Scientist: What is the target, and where does the binder sit on it?

Colleague: It is a zinc-finger domain-containing protein from Heterotrichida, possibly just one domain of it. The second and third helices of a 92-residue minibinder lie against a mostly helical site, hydrophobic in the middle with charged residues around it. All structures and binding effects here are computed, not measured.

Scientist: The target sequence is: MGKCHHCGTARHLFGCFPPAGCDVKYCEHCLKAHYHEDIMSKINELATWVCPYKQNKCLCPACGVRNLKIYCADRNEDVIQSALDHNANLMIHLNSHRGNMARQDHELYLKVIYENLKKLAKLADYYKKEEKGN

The starting binder is: MEEFREFLEEFKERLSKIKERRKRKRKRSSSRSEAMFRILGMMIRQMNLLMKLLSNILEEEDSEETERRARMIKKAMLLLLEIAERFLDLMD

This is the structural model for those sequences.
Amino acid sequence: MGKCHHCGTARHLFGCFPPAGCDVKYCEHCLKAHYHEDIMSKINELATWVCPYKQNKCLCPACGVRNLKIYCADRNEDVIQSALDHNANLMIHLNSHRGNMARQDHELYLKVIYENLKKLAKLADYYKKEEKGN
Amino acid sequence: MEEFREFLEEFKERLSKIKERRKRKRKRSSSRSEAMFRILGMMIRQMNLLMKLLSNILEEEDSEETERRARMIKKAMLLLLEIAERFLDLMD
């Protein structure tokens, strides 16, 4: 019995159907509380279910800290836009669930939000260098 | 915490000016400017979300922890303002 990717509790877990190749699994509580998914109503359709991690919508503190290692020193506006979309989702999550997460997790999310804005600043720096005639 | 309420009012004014400047840029089309225009829109959305976050913190009971979170949000809001102004300057 594994642990829920979001909360770390050892419980019955749900994941993408094995041919999809996702190793990440979630408990029913986290799917309902944080992702607004009623997985029990979908239990007969699990072969087609795609988890939040695979959809790049995971809101767990680890994913917020770990997965946005993006430098935009010289390109790739699509990656920056994806990081800003994720940033907005983190902000929406914090606004919606103020009392249901540890205060240390709040600070971790805020740090991730700030780091993503620093990536945007690097994009502005890139455009400025290009304009100066490089 | 009163310093953050004052900051929030100042931030609203600066955001309004950024929205106005962006609106004027809509009439000056180029392919590179289209990407910057879209990114500016995303930044404005995040400024609004951060204002709501700060407003929510200000409704909580005062503590060292809530003040620390407010400072972190203010820091993000200030960085975002700076970046938005730099993008607007580049689109001139």

The first trial changes binder Arg32 to Met in helix 2 and Phe87 to Leu in helix 3. What happens?

Colleague: Affinity is expected to fall sharply. Met32 still rests against target Tyr127 but cannot keep the salt bridge to Glu130. Phe87 touches target Leu123, Ala124 and Tyr127, whereas the smaller leucine reaches only Ala124. Either loss could contribute.

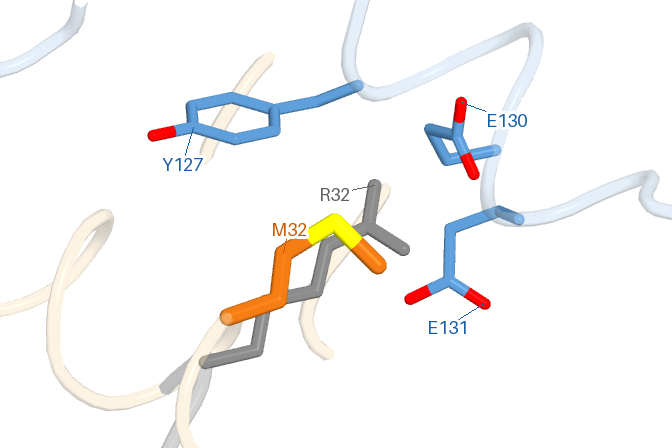
Binder Arg32 to Met, with the old side chain gray, the new one orange, and target Tyr127, Glu130 and Glu131 blue. Dashes in these pictures mark polar contacts in a single prediction; the text follows the consensus of the predictions, so the two can differ.

Scientist: From the starting binder again, what about Leu50 to Arg with Phe87 to Arg?

Colleague: That is expected to reduce affinity greatly, and the variant cannot be placed reliably on the target. Leu50 originally lies against target Met91, so both replacements put charge where hydrophobic packing was, a plausible cause.

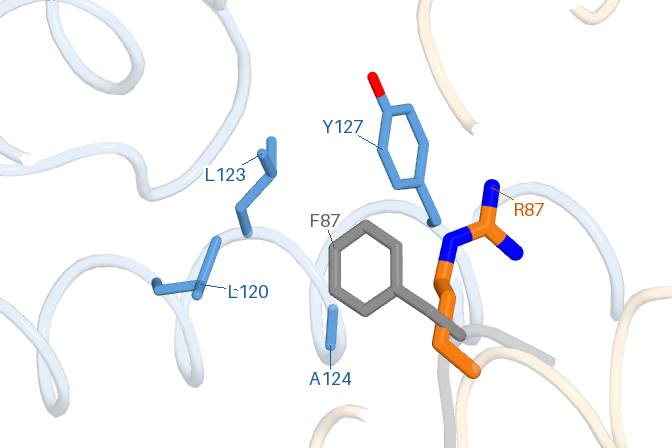
Binder Phe87 to Arg, overlaid on the earlier pose, with target Leu120, Leu123, Ala124 and Tyr127.

Scientist: And Leu53 to Phe with Glu65 to Ser?

Colleague: Predicted affinity drops. Phe53 adds target Met91 to leucine's contacts with Leu94 and Asn95, but loses the backbone hydrogen bond to Asn95. Ser65 leaves target Arg103 and hydrogen-bonds to Glu107. Binder Arg32 also loses its distant salt bridge, suggesting a wider shift in fit.

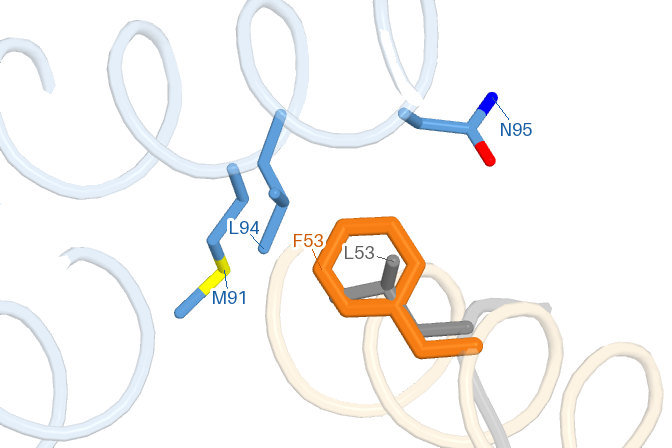
Binder Leu53 to Phe, with target Met91, Leu94 and Asn95.

Scientist: How do Met42 to Gln and Arg68 to Gln fare?

Colleague: They are expected to enhance affinity, and both enter the running best. Met42 packs against target Gln81, Leu84 and Asp85; glutamine keeps the Leu84 contact and hydrogen-bonds to Gln81, as binder Arg38 now does too. An amide may suit this partly polar patch. Gln68 gives up a salt bridge to target Glu107, and some hydrogen bonds disappear elsewhere, so the gain cannot be assigned to either replacement alone.

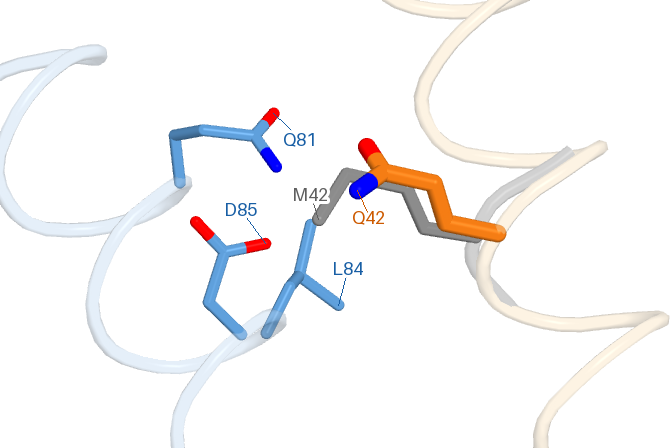
Binder Met42 to Gln, with target Gln81, Leu84 and Asp85.

Scientist: On that design, what do Arg32 to Lys and Asn56 to Glu do?

Colleague: A large loss of affinity is predicted. Glu56 adds a salt bridge to its contact with target Arg98, and binder Glu60 forms one too. But Lys32 finds no stable partner despite keeping the charge, and binder Leu49 and Lys52 lose packing against target Ile92 and Asn95, respectively. New charge pairs need not improve the whole interface.

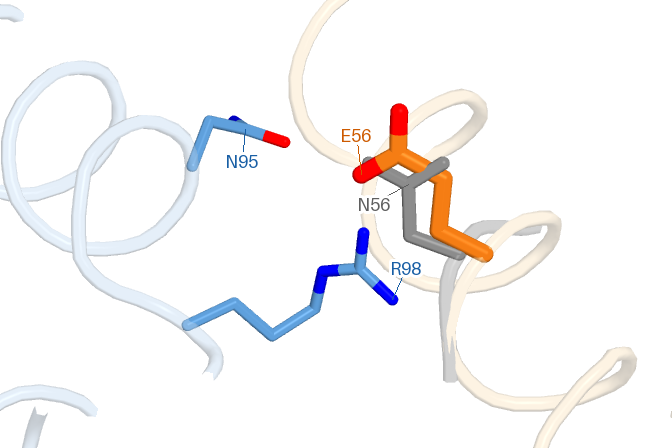
Binder Asn56 to Glu, with target Asn95 and Arg98.

Scientist: What about Arg32 to Tyr with Arg86 to Phe?

Colleague: This pair is expected to reduce affinity steeply. Tyr32 leaves target Tyr127 and Glu130 and only grazes Glu77. Phe86 lies against target Ala124 and Lys128, but its ring cannot reproduce arginine's salt bridge to Asp125 or hydrogen bond to the Ala121 backbone. Those polar links may matter.

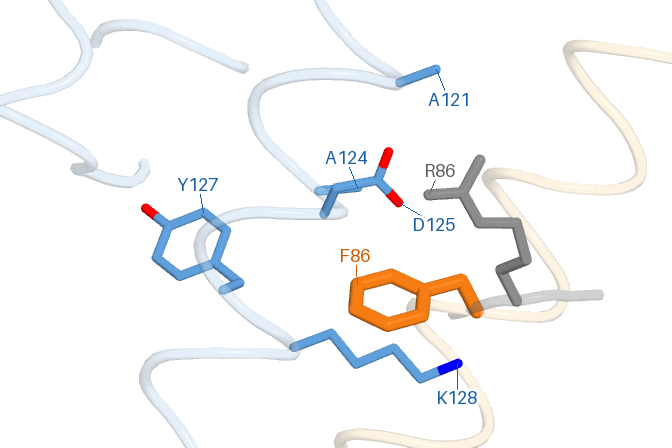
Binder Arg86 to Phe, with target Ala121, Ala124, Asp125 and Lys128.

Scientist: And Arg32 to Gln with Lys52 to Arg?

Colleague: Expected affinity is essentially unchanged, and the running best stays. Arg52 touches target Asn95 as lysine does, while Gln32 has no lasting contact. Unless Arg52 compensates, losing Arg32's contacts is tolerable, which cautions against blaming them for the other declines.

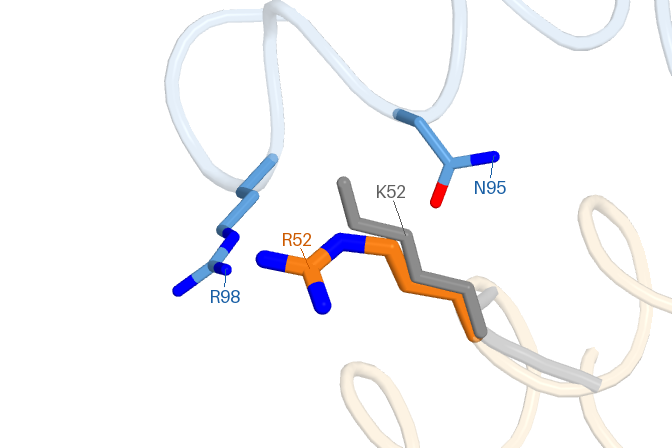
Binder Lys52 to Arg, with target Asn95 and Arg98.

Scientist: What follows from Arg32 to Val with Glu65 to Asp?

Colleague: Modelled affinity goes down. Val32 only brushes target Tyr127 and has no salt bridge. Asp65 preserves the running best's charge pairing with target Arg103, but sits near the negative Glu107, so repulsion may contribute.

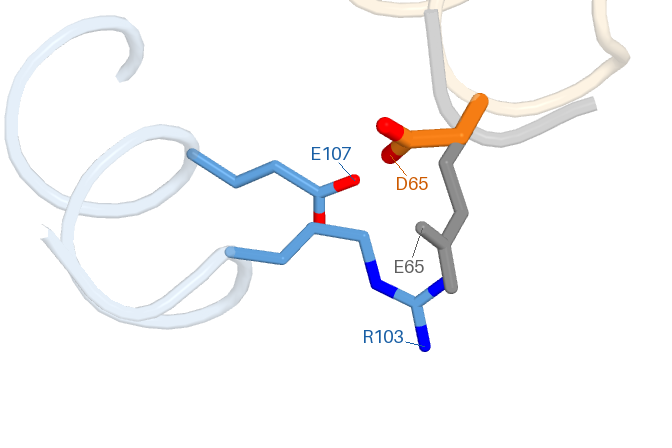
Binder Glu65 to Asp, with target Arg103 and Glu107.

Scientist: The next trial pairs Leu49 to Arg with Leu80 to Phe. How does it compare?

Colleague: It is expected to reduce affinity. Arg49 retains target Met91 but loses leucine's packing against Ile92 and its backbone hydrogen bond to Asn95; charge probably suits this nonpolar patch poorly. Phe80 meets target Leu117 just as leucine does, gaining no partner for its extra bulk.

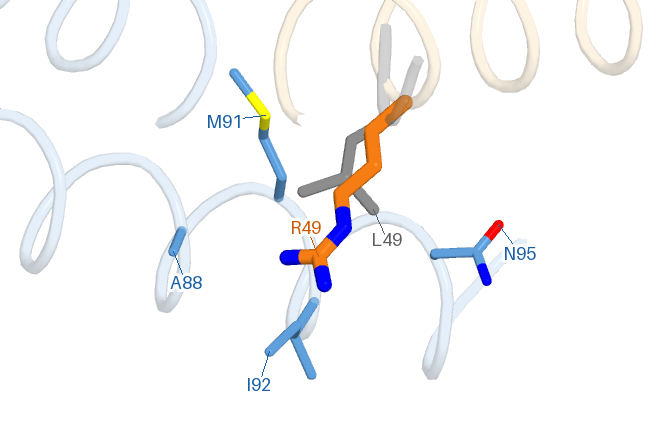
Binder Leu49 to Arg, with target Ala88, Met91, Ile92 and Asn95.

Scientist: What about Arg32 to Trp and Arg86 to Trp?

Colleague: Predicted affinity is far lower, with no dependable bound arrangement from which to read new contacts. Tryptophan is bulky and cannot form the arginines' salt bridges to target Glu130 and Asp125, but the cause remains uncertain.

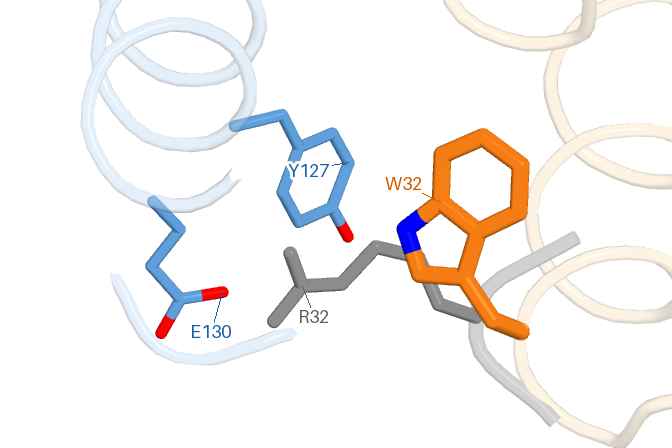
Binder Arg32 to Trp, overlaid on the earlier pose, with target Tyr127 and Glu130.

Scientist: And Arg38 to Gln with Ile83 to Tyr?

Colleague: These are expected to reduce affinity greatly. Gln38 loses the hydrogen bond to target Gln81. Ile83 sits among target Leu117, Leu120 and Ala121, while tyrosine misses Leu117, perhaps because its ring fits that surface less well. Hydrogen bonds regained elsewhere do not make up the difference.

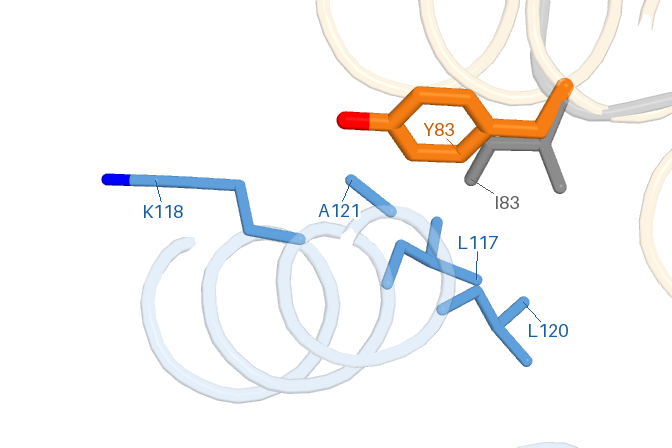
Binder Ile83 to Tyr, with target Leu117, Lys118, Leu120 and Ala121.

Scientist: How about Arg32 to Asp with Leu50 to Val?

Colleague: Computed affinity falls a long way. Asp32 holds no steady contact, and its negative charge could not pair with target Glu130. The shorter Val50 hardly reaches target Met91. Binder Met36 and Ile39 also lose their packing, so the damage seems spread along helix 2.

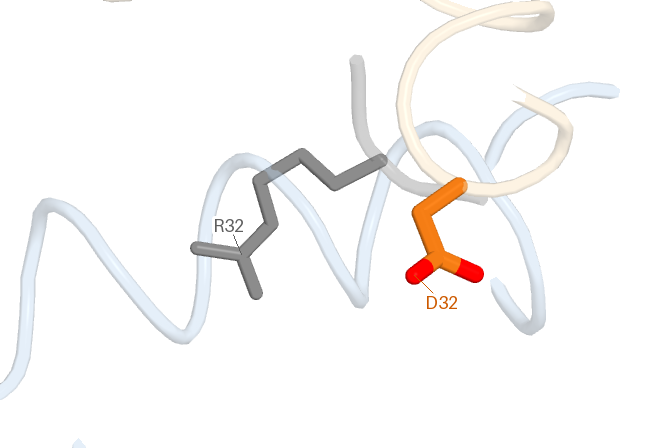
Binder Arg32 to Asp, with the old binder overlaid on the new pose and no target residue near enough to draw.

Scientist: What do Leu53 to Val and Arg69 to Tyr give?

Colleague: Weaker binding is expected. Tyr69 extends from target His106 to Arg98 and Glu107, but Val53 loses target Leu94 and the backbone hydrogen bond to Asn95. Leucine may be the better fit at 53, though both the larger and smaller replacements come with another change.

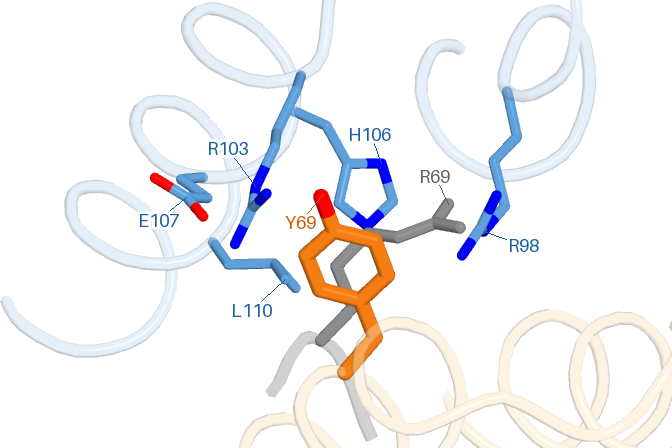
Binder Arg69 to Tyr, with target Arg98, His106, Glu107 and Leu110.

Scientist: And Lys75 to Arg with Ile83 to Met?

Colleague: The prediction is a large reduction in affinity. Arg75 keeps lysine's contact with target Tyr114. Met83 keeps target Leu120 and Ala121 but, like tyrosine, loses Leu117. Isoleucine's branched shape may matter, although these modest contact changes do not fully explain so large a drop.

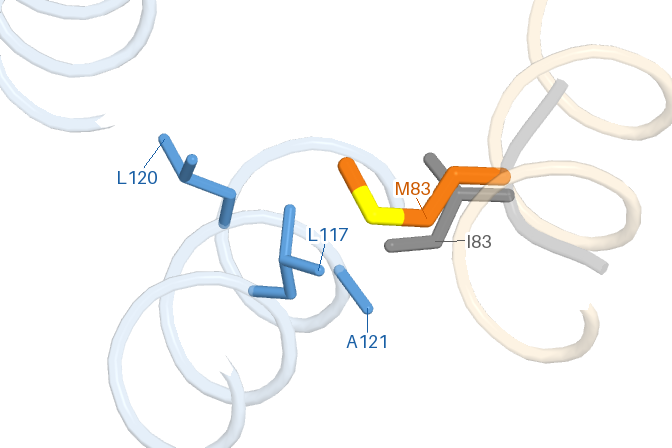
Binder Ile83 to Met, with target Leu117, Leu120 and Ala121.

Scientist: What happens with Asn56 to Ser and Leu80 to Lys?

Colleague: Affinity is expected to be much lower, and no trustworthy pose emerges. In the running best, Asn56 touches target Arg98 and Leu80 meets target Leu117. Placing lysine's charge against that leucine is probably costly, though shortening residue 56 could also count.

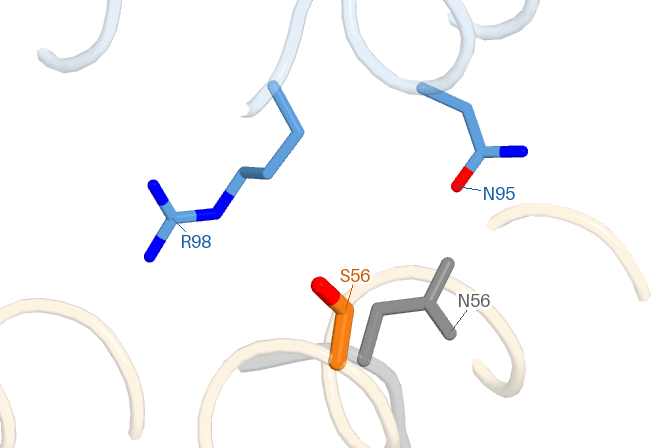
Binder Asn56 to Ser, with target Asn95 and Arg98.

Scientist: And Ile39 to Phe with Arg69 to Ile?

Colleague: This pair is expected to enhance affinity and joins the running best. Ile39 touches only target Leu84, while phenylalanine spans Glu77, Ile80, Gln81 and Leu84. Ile69 keeps target His106 and adds Glu107 and Leu110, and binder Glu60 gains a salt bridge to target Arg98. Broader packing on both helices plausibly helps, but the contributions cannot be separated.

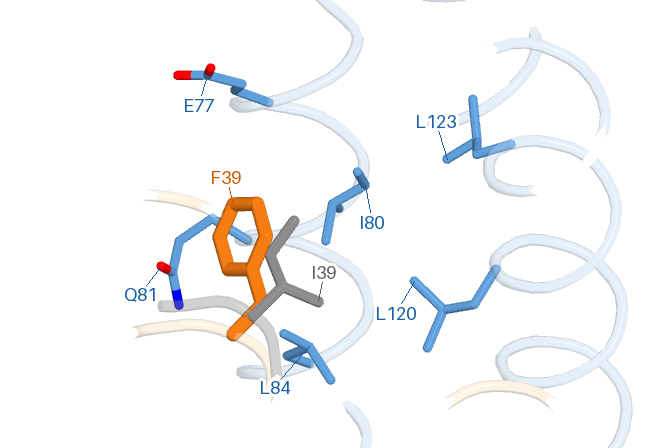
Binder Ile39 to Phe, with target Glu77, Ile80, Gln81 and Leu84.

Scientist: Which design is best overall?

Colleague: The one carrying Ile39 to Phe, Met42 to Gln, Arg68 to Gln and Arg69 to Ile. Its predicted affinity is far above that of the starting binder, and its interface is modelled with confidence.

Its sequence is: MEEFREFLEEFKERLSKIKERRKRKRKRSSSRSEAMFRFLGQMIRQMNLLMKLLSNILEEEDSEETEQIARMIKKAMLLLLEIAERFLDLMD

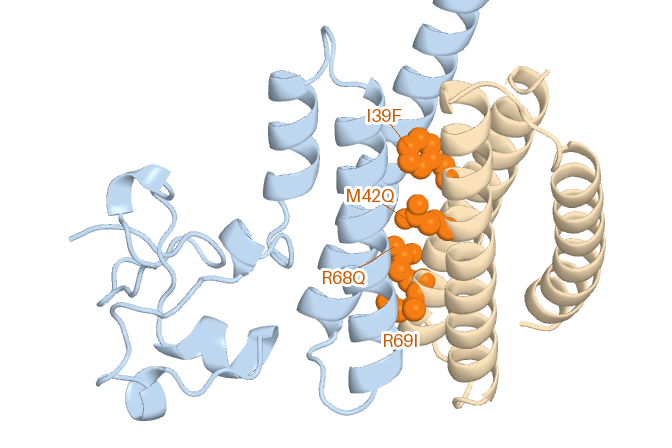
The final complex, with the target pale blue, the binder pale orange and side chains that differ from the start as orange spheres.

Scientist: So what does this target want from a binder?

Colleague: The predictions favor well-fitted hydrophobic side chains along both helices. On helix 2, Phe39 covers the patch around target Ile80 and Leu84, and leucines at 49, 50 and 53 cover target Met91 and Leu94. On helix 3, Ile69 meets target Leu110, Leu80 and Ile83 meet target Leu117, and Phe87 meets target Ile80 and Ala124.

Around that core they favor matched polar groups: binder Gln42 with target Gln81, and binder Arg86 with target Asp125. Binder Arg32 stays against target Tyr127, though its salt bridge is absent from the final model and glutamine appears tolerable there.

They disfavor designs with positive charge at binder positions 49, 50, 80 or 87, smaller side chains at 50, 53 or 87, aromatic rings at 86, or tyrosine or methionine at 83. Because the replacements come in pairs, each of these preferences is an inference.